The target was a papain fold toxin domain-containing protein from Cyanophyceae, possibly a single domain of it.

Target sequence: MILHIQISTNSQDPIYGRICDDSIGELIATTGHHEGVIIEINDGELVFDNIHHQGITRLNWIQNLYSPILDAGLEFQITETYF

Starting minibinder: NNTDLELLFVKSDDHTYIIMFSEEFDEDTGARESSAIFVYEYDKATKTLTLLGKTFAEGEKAKKIKEYVKSLSDDELLKIFKEGKAQELITKPQ

In silico complex, binder last:
Amino acid sequence: MILHIQISTNSQDPIYGRICDDSIGELIATTGHHEGVIIEINDGELVFDNIHHQGITRLNWIQNLYSPILDAGLEFQITETYF
Amino acid sequence: NNTDLELLFVKSDDHTYIIMFSEEFDEDTGARESSAIFVYEYDKATKTLTLLGKTFAEGEKAKKIKEYVKSLSDDELLKIFKEGKAQELITKPQ
């Protein structure tokens, strides 16, 4: 099973549109949008994105993401769709 | 820098082939700076991914590789993948 996963801050504000990946310590989006692909393998789910070309677990992928919206008590909007 | 991920799927009876284009663009000009290209073979019965090829290309080379791959039909791509030529496909300059 292969899914498209999209992360949104629901904001294009210069502050709240920022998404960082803590695994590399870098800003990865300024538009409030980031995306990847989930592929189901024998041992669970791997997420592939423009940073994780060989895949990481879904849990680690989500846990690496930071945005100032989290400090404001808001949550990422997560959308998963079939290809 | 802005980044984009594009996928192409080519399906056969036994496998799904996945071509991933991970592209990085210059934020000021919008020009393509680099492209990471990966080809995977996904076996639905065993839920196994196999990396068939990967490359990194810059600028116009990246654009030409993507344009060439997208110009091929599913049947042409399947033949290439079944002949074990995925790496050649994504590394040949066009």

All structures and outcomes were computed rather than measured, with each mutation's effect inferred from a prediction of the interface.

## Mutant 1: position 7

Changing L to I at position 7 was predicted to improve binding, and this became the best design so far. In the binder's first strand, L7 had touched target V37 and F83. I7 lay along target E35, G36 and V37, and the binder settled into a different position. Isoleucine branches close to the backbone and suits strands, which may have helped it fit this stretch.

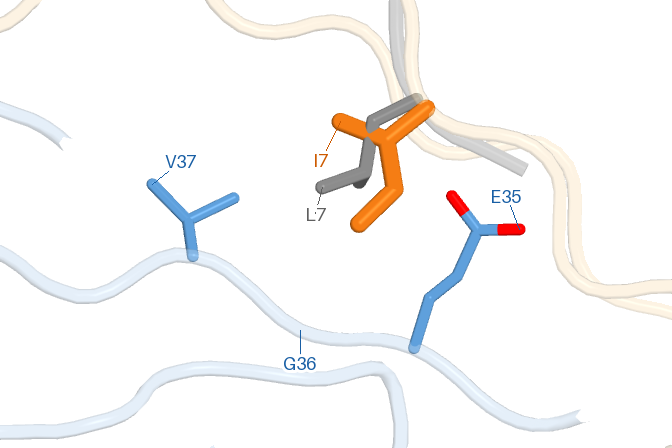
L to I at position 7 beside target E35, G36 and V37, with the old side chain gray, the new one orange and target residues blue. Only one of the repeated predictions is pictured each time, with dashes for its possible hydrogen bonds; the discussion ignores those that don't recur across predictions.

## Mutant 2: position 3

With T to L at position 3, predicted affinity decreased. This loop residue had only grazed target T31 and H33. L3 met target I28 and formed backbone hydrogen bonds with L27 and A29, but binder F25 lost target T30. The added contacts did not explain the decline.

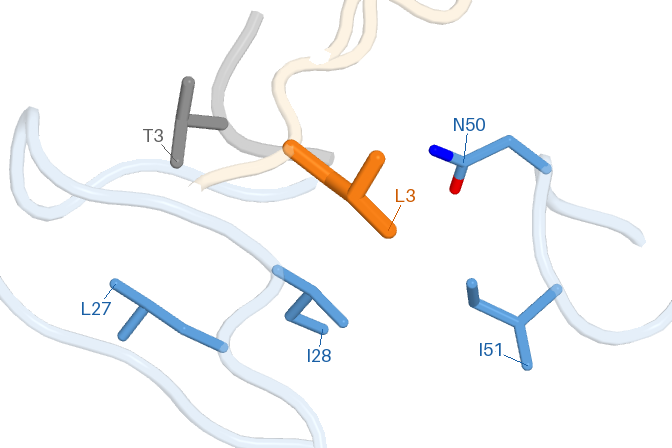
T to L at position 3, with target L27, I28, N50 and I51.

## Mutant 3: position 11

The mutant with K to E at position 11 came out behind in the prediction. K11 had rested against F83, the target's last residue, and hydrogen-bonded to its backbone. E11 hardly reached it. A negative side chain probably sat poorly near the chain's terminal carboxylate.

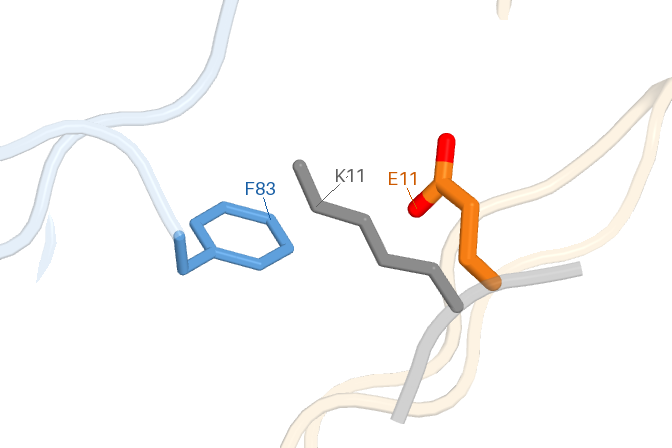
K to E at position 11, next to target F83.

## Mutant 4: position 42

Replacing Y with A at position 42 was predicted to impair binding. From its strand, Y42 had covered target I2, I39 and I41 and hydrogen-bonded to the E40 backbone. Alanine kept only a faint contact with I2, likely leaving this hydrophobic patch poorly covered.

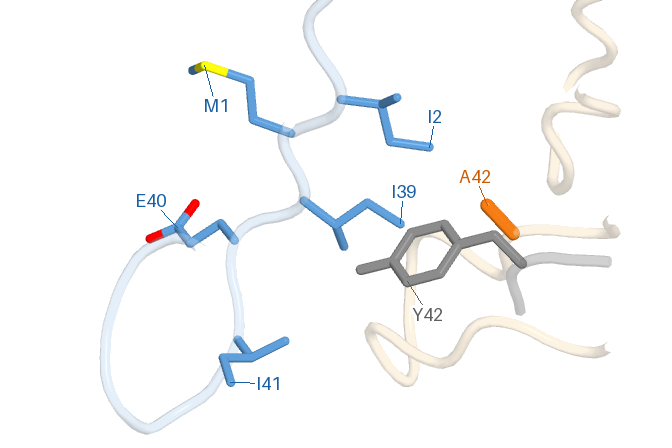
Y to A at position 42, with target M1, I2, I39, E40 and I41.

## Mutant 5: position 38

Predicted affinity fell with F to M at position 38. Both side chains reached target H53 from a binder strand, while binder F25 lost target T30 in the mutant. A flat ring may have suited the histidine better than a flexible chain.

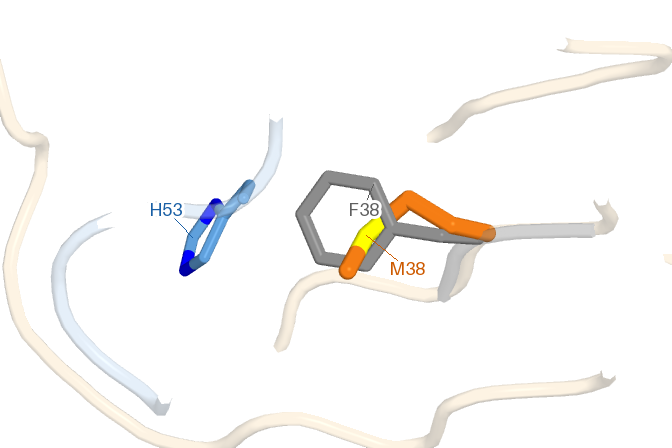
F to M at position 38, beside target H53.

## Mutant 6: positions 11 and 49

Combining K to L at position 11 with L to F at position 49 left predicted binding about the same, and the pair was not kept. L11 still touched target F83 but could not supply lysine's hydrogen bond. F49 met target I39 and F48, as leucine had. Either both mutations were tolerated or their effects cancelled.

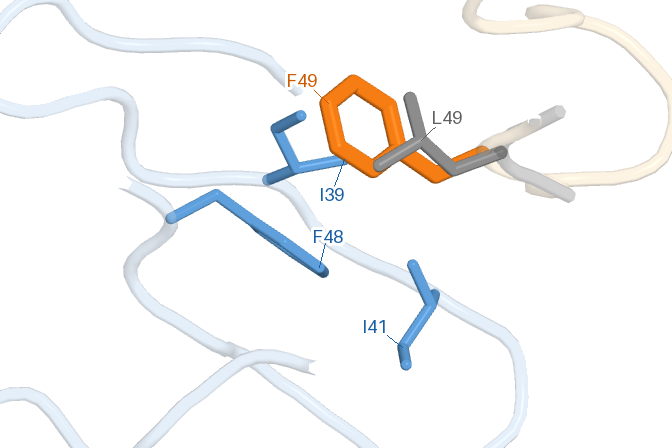
L to F at position 49, with target I39, I41 and F48.

## Mutant 7: positions 9 and 47

F to Y at position 9, together with K to Y at position 47, came out behind in the prediction. Y9 kept target F83 but lost H4 and V37. Y47 spread over target E40, I41 and N42, giving up lysine's salt bridge to E40. Either loss could have been responsible.

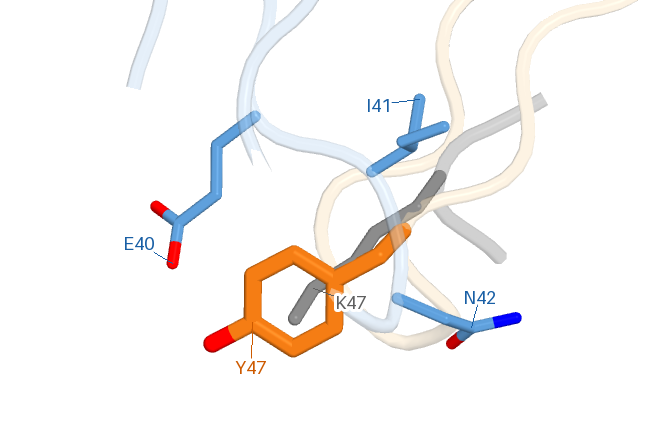
K to Y at position 47, with target E40, I41 and N42.

## Mutant 8: positions 2 and 32

Predicted affinity decreased with N to I at position 2 and R to A at position 32. I2 reached target T30, where the binder's asparagine had no lasting contact. Binder R32 had only brushed T30, and alanine lost even that, while binder F25 also left T30. Neither mutation could be singled out.

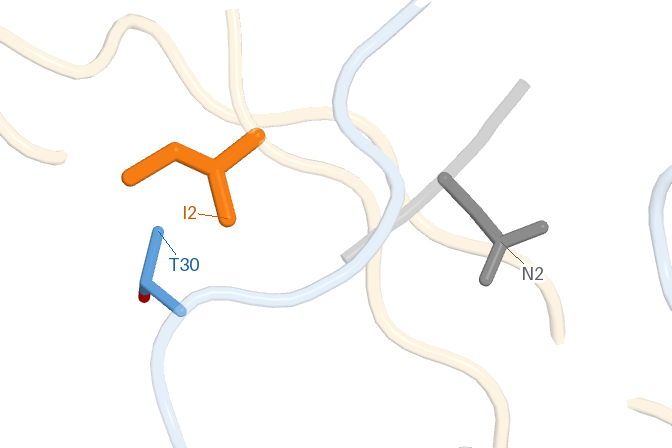
N to I at position 2, near target T30.

## Mutant 9: position 20

M to I at position 20 was predicted to impair binding severely. In the binder's second strand, M20 had reached target F48 and D49, whereas isoleucine met only F48. The binder moved, and its I7 lost target E35 and G36. The site probably needed methionine's longer, unbranched chain.

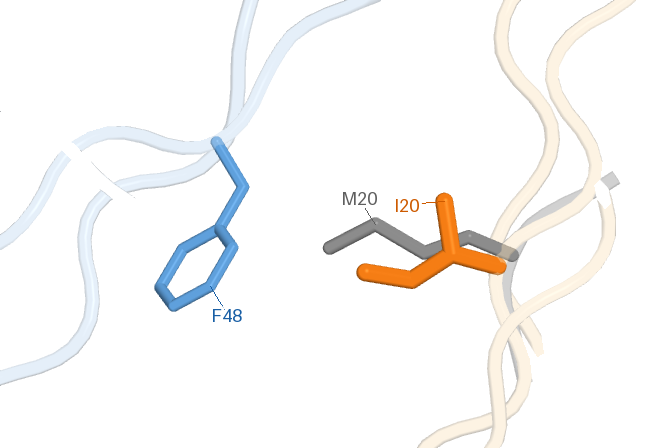
M to I at position 20, beside target F48.

## Mutant 10: positions 7 and 25

A mutant carrying I to L at position 7 and F to Y at position 25 fell behind in the prediction. The binder shifted, with L7 back against target V37 and F83. F25 had touched target L27, I28 and T30, but Y25 found no stable partner. Undoing the earlier gain could account for the result, so the hydroxyl's role remained unclear.

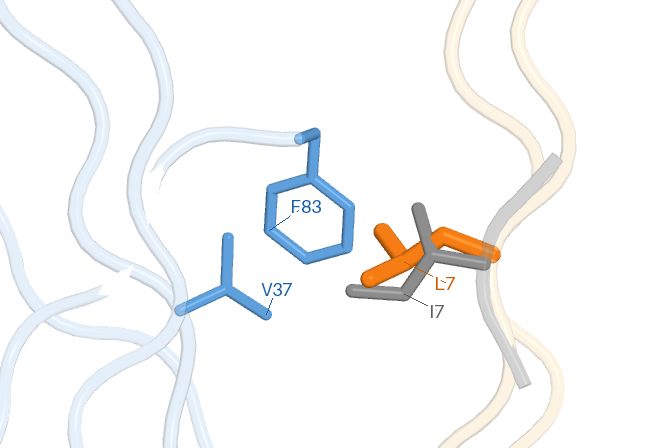
I to L at position 7, with target V37 and F83.

## Mutant 11: positions 2 and 22

N to V at position 2 with S to G at position 22 came out ahead in the prediction and became the best design so far. V2 gained hydrophobic contact with target L27 and I28. G22 gave up serine's hydrogen bond to target N50, but the neighboring binder E23 bonded to N50 through its backbone. Binder D4 and E24 also reached target T31 and H53, respectively. Glycine's flexibility may have let its loop settle differently, although this pair could not separate the two effects.

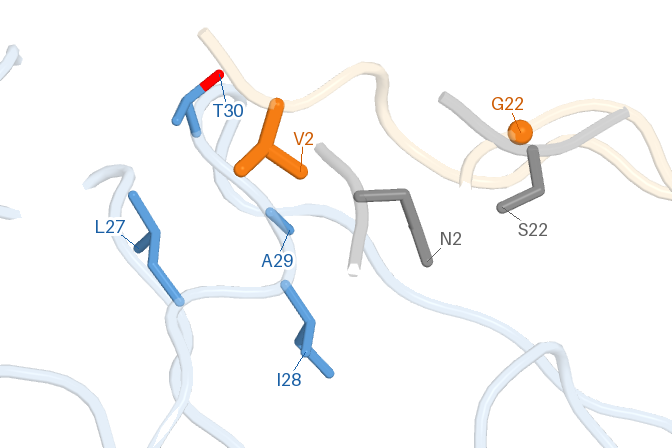
N to V at position 2 and S to G at position 22, with target L27, I28, A29 and T30.

## Mutant 12: positions 6 and 18

Predicted affinity dropped sharply with E to S at position 6 and I to L at position 18. Serine lost a marginal contact with target E35, and residue 18 exchanged target I2 and V37 for I39. The binder moved, and its D4 lost target A29 and T30. Both mutations lay in strands and may have disturbed their fit.

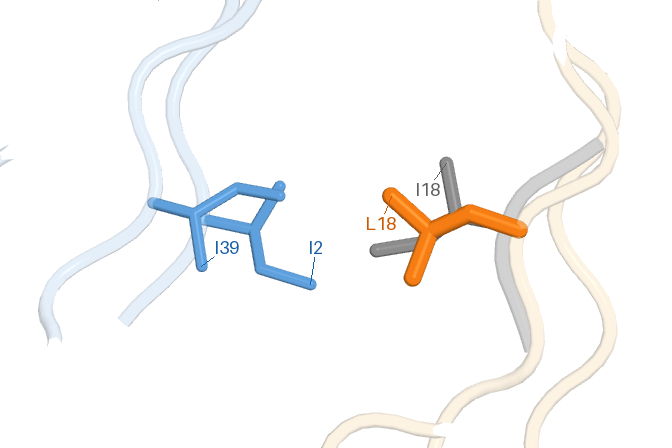
I to L at position 18, with target I2 and I39.

## Mutant 13: positions 23 and 25

E to D at position 23 plus F to S at position 25 came out far behind in the prediction. F25 had nestled among target I24, E26, I28 and I51, with backbone hydrogen bonds to N50 and H53. S25 kept none of this, and D23 lost the backbone bond to target N50. Removing the ring was the likelier cause, though it was not tested alone.

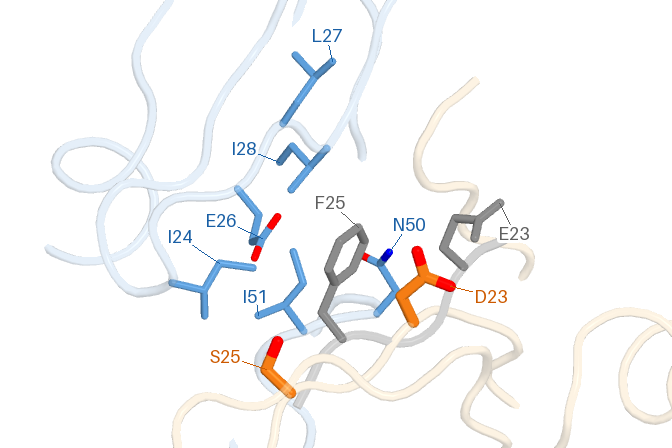
F to S at position 25 and E to D at position 23, with target I24, E26, L27, I28, N50 and I51.

## Mutant 14: positions 5 and 23

L to S at position 5 and E to I at position 23 were together predicted to impair binding greatly. L5 had sat against target H34, E35, D49 and N50. Serine offered hydrogen bonds to H34 and E35 instead, which may have been a poor substitute for leucine's bulk. I23 still bonded to target N50, but binder F25 lost its backbone bonds to target N50 and H53.

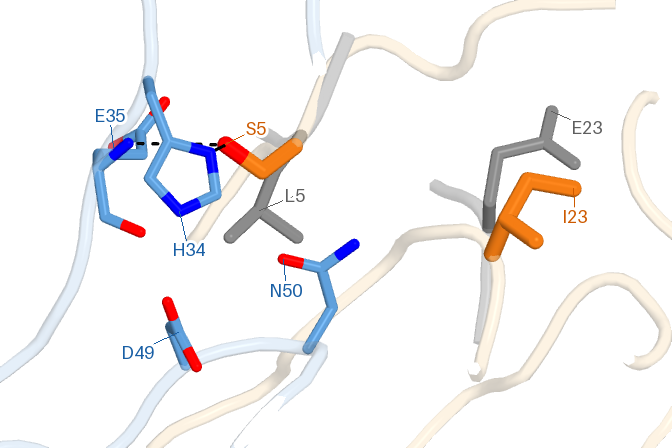
L to S at position 5 and E to I at position 23, with target H34, E35, D49 and N50.

## Mutant 15: positions 4 and 23

With D to V at position 4 and E to R at position 23, predicted affinity decreased. D4 had touched target A29 and hydrogen-bonded to the T30 and T31 backbone and the T31 side chain. Valine, lacking polar side-chain atoms, lost contact altogether. R23 kept the backbone bond to target N50, which pointed toward position 4 without proving it.

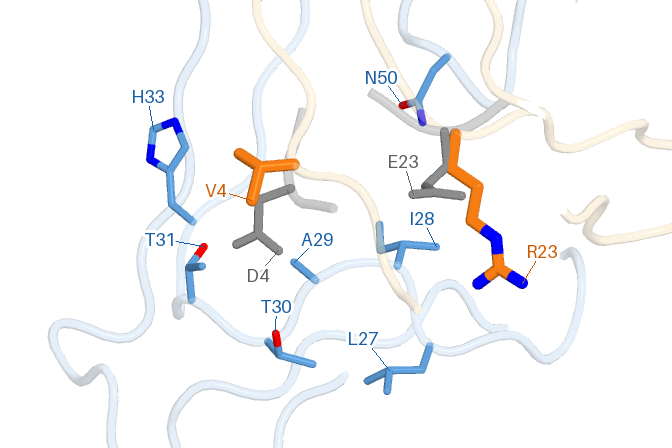
D to V at position 4 and E to R at position 23, with target L27 to T31, H33 and N50.

## Mutant 16: positions 9 and 53

F to I at position 9 with G to A at position 53 was predicted to improve binding, giving a new best design so far. I9 kept target H4 and F83 but released V37. Binder I7 gained a backbone hydrogen bond to target E35, and binder F38 regained target H53. Binder residue 53 made no lasting target contact before or after, though alanine may have steadied its strand. The credit could not be divided.

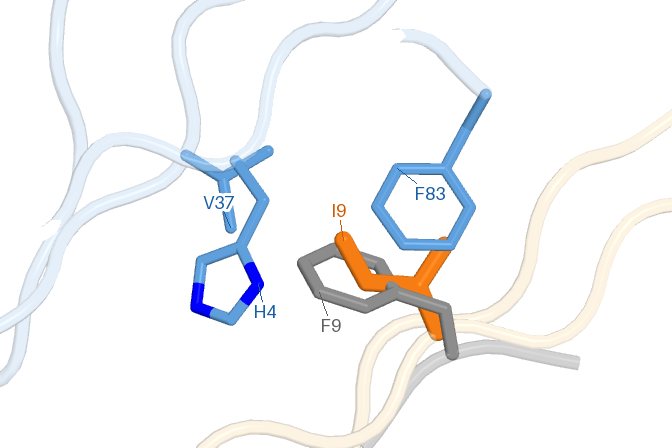
F to I at position 9, with target H4, V37 and F83.

## Mutant 17: position 22

Changing G to S at position 22 caused a large decrease in predicted affinity. Serine restored its hydrogen bond to target N50, yet binder V2 lost target I28 and binder D4 lost its bonds to the target T30 and T31 backbone. This single reversal suggested that glycine mattered by allowing contacts elsewhere.

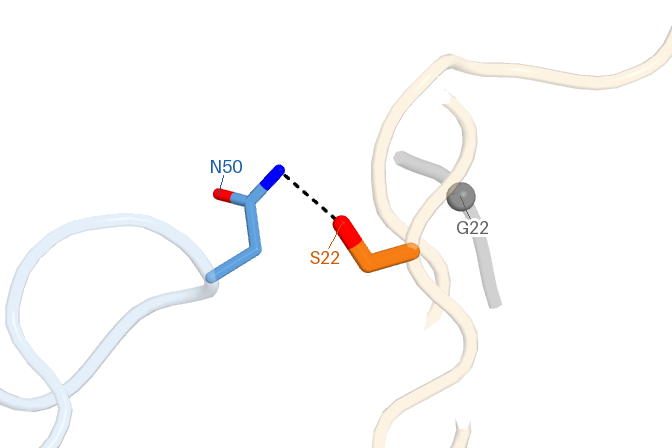
G to S at position 22, beside target N50.

## Mutant 18: positions 4 and 5

The pairing of D to E at position 4 and L to I at position 5 came out behind in the prediction. E4 left target A29, T30 and T31 and bonded to N50 through its backbone. I5 kept leucine's partners and added target E35. The binder repositioned, and its I7 lost the hydrogen bond to E35.

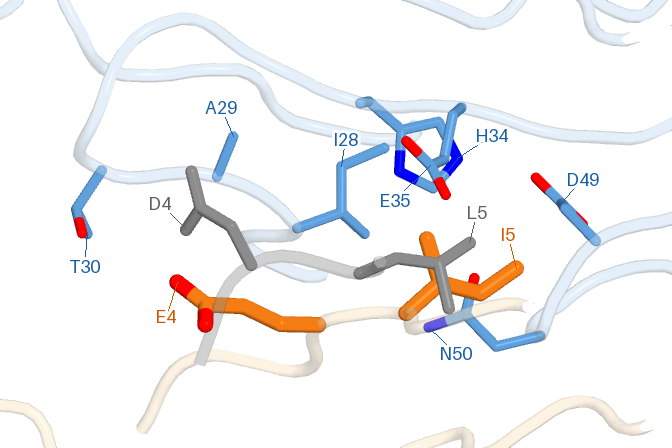
L to I at position 5 and D to E at position 4, with target I28 to T30, H34, E35, D49 and N50.

## Mutant 19: position 4

On its own, D to E at position 4 was predicted to impair binding severely. Glutamate lost aspartate's hydrogen bonds to target T30 and T31 and only skimmed N50 as the binder shifted. With the charge unchanged, the extra length probably spoiled the fit. The milder decline in the previous mutant suggested that isoleucine at position 5 had partly compensated.

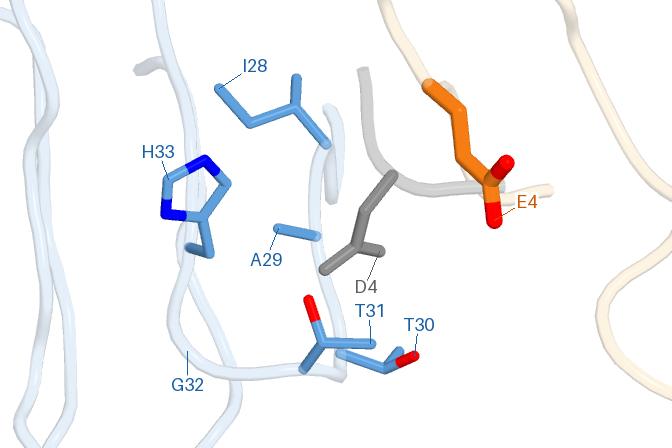
D to E at position 4, with target I28 to H33.

## The final design

Mutant 16 was the best overall, with a confidently modelled interface, and came out far ahead of the start in the prediction. It carried N to V at position 2, L to I at position 7, F to I at position 9, S to G at position 22 and G to A at position 53.

Final sequence: NVTDLEILIVKSDDHTYIIMFGEEFDEDTGARESSAIFVYEYDKATKTLTLLAKTFAEGEKAKKIKEYVKSLSDDELLKIFKEGKAQELITKPQ

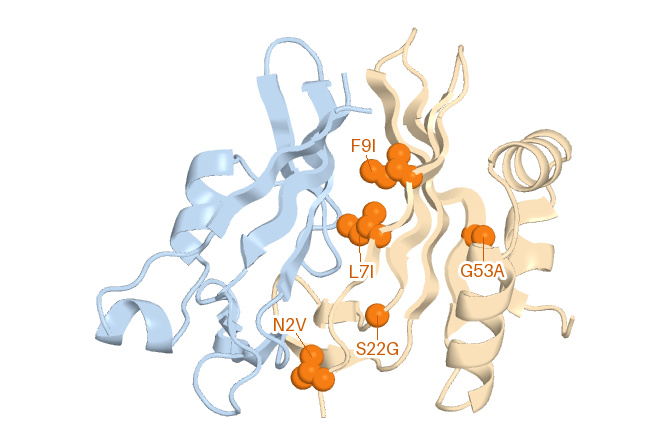
The final complex, with the target pale blue, the binder pale orange and side chains that differ from the start as orange spheres.

## What the target wants

The predictions favored well-fitted hydrophobic side chains along the target's strands: binder I7 against target E35 to V37, M20 near F48 and D49, Y42 over I2 and I39, and F38 at H53. Among polar and loop positions, they favored a short D4 for the target's T30 and T31, K11 rather than an acid near its terminal F83, and G22. Binder V2, L5, I9, I18 and F25 also carried the interface, although their side chains were only tested in paired mutations.

The predictions argued against trimming large contact residues to alanine or serine, lengthening D4, or putting isoleucine at position 20. They also cautioned against adding a local hydrogen bond, as serine did at position 22, at the expense of contacts elsewhere.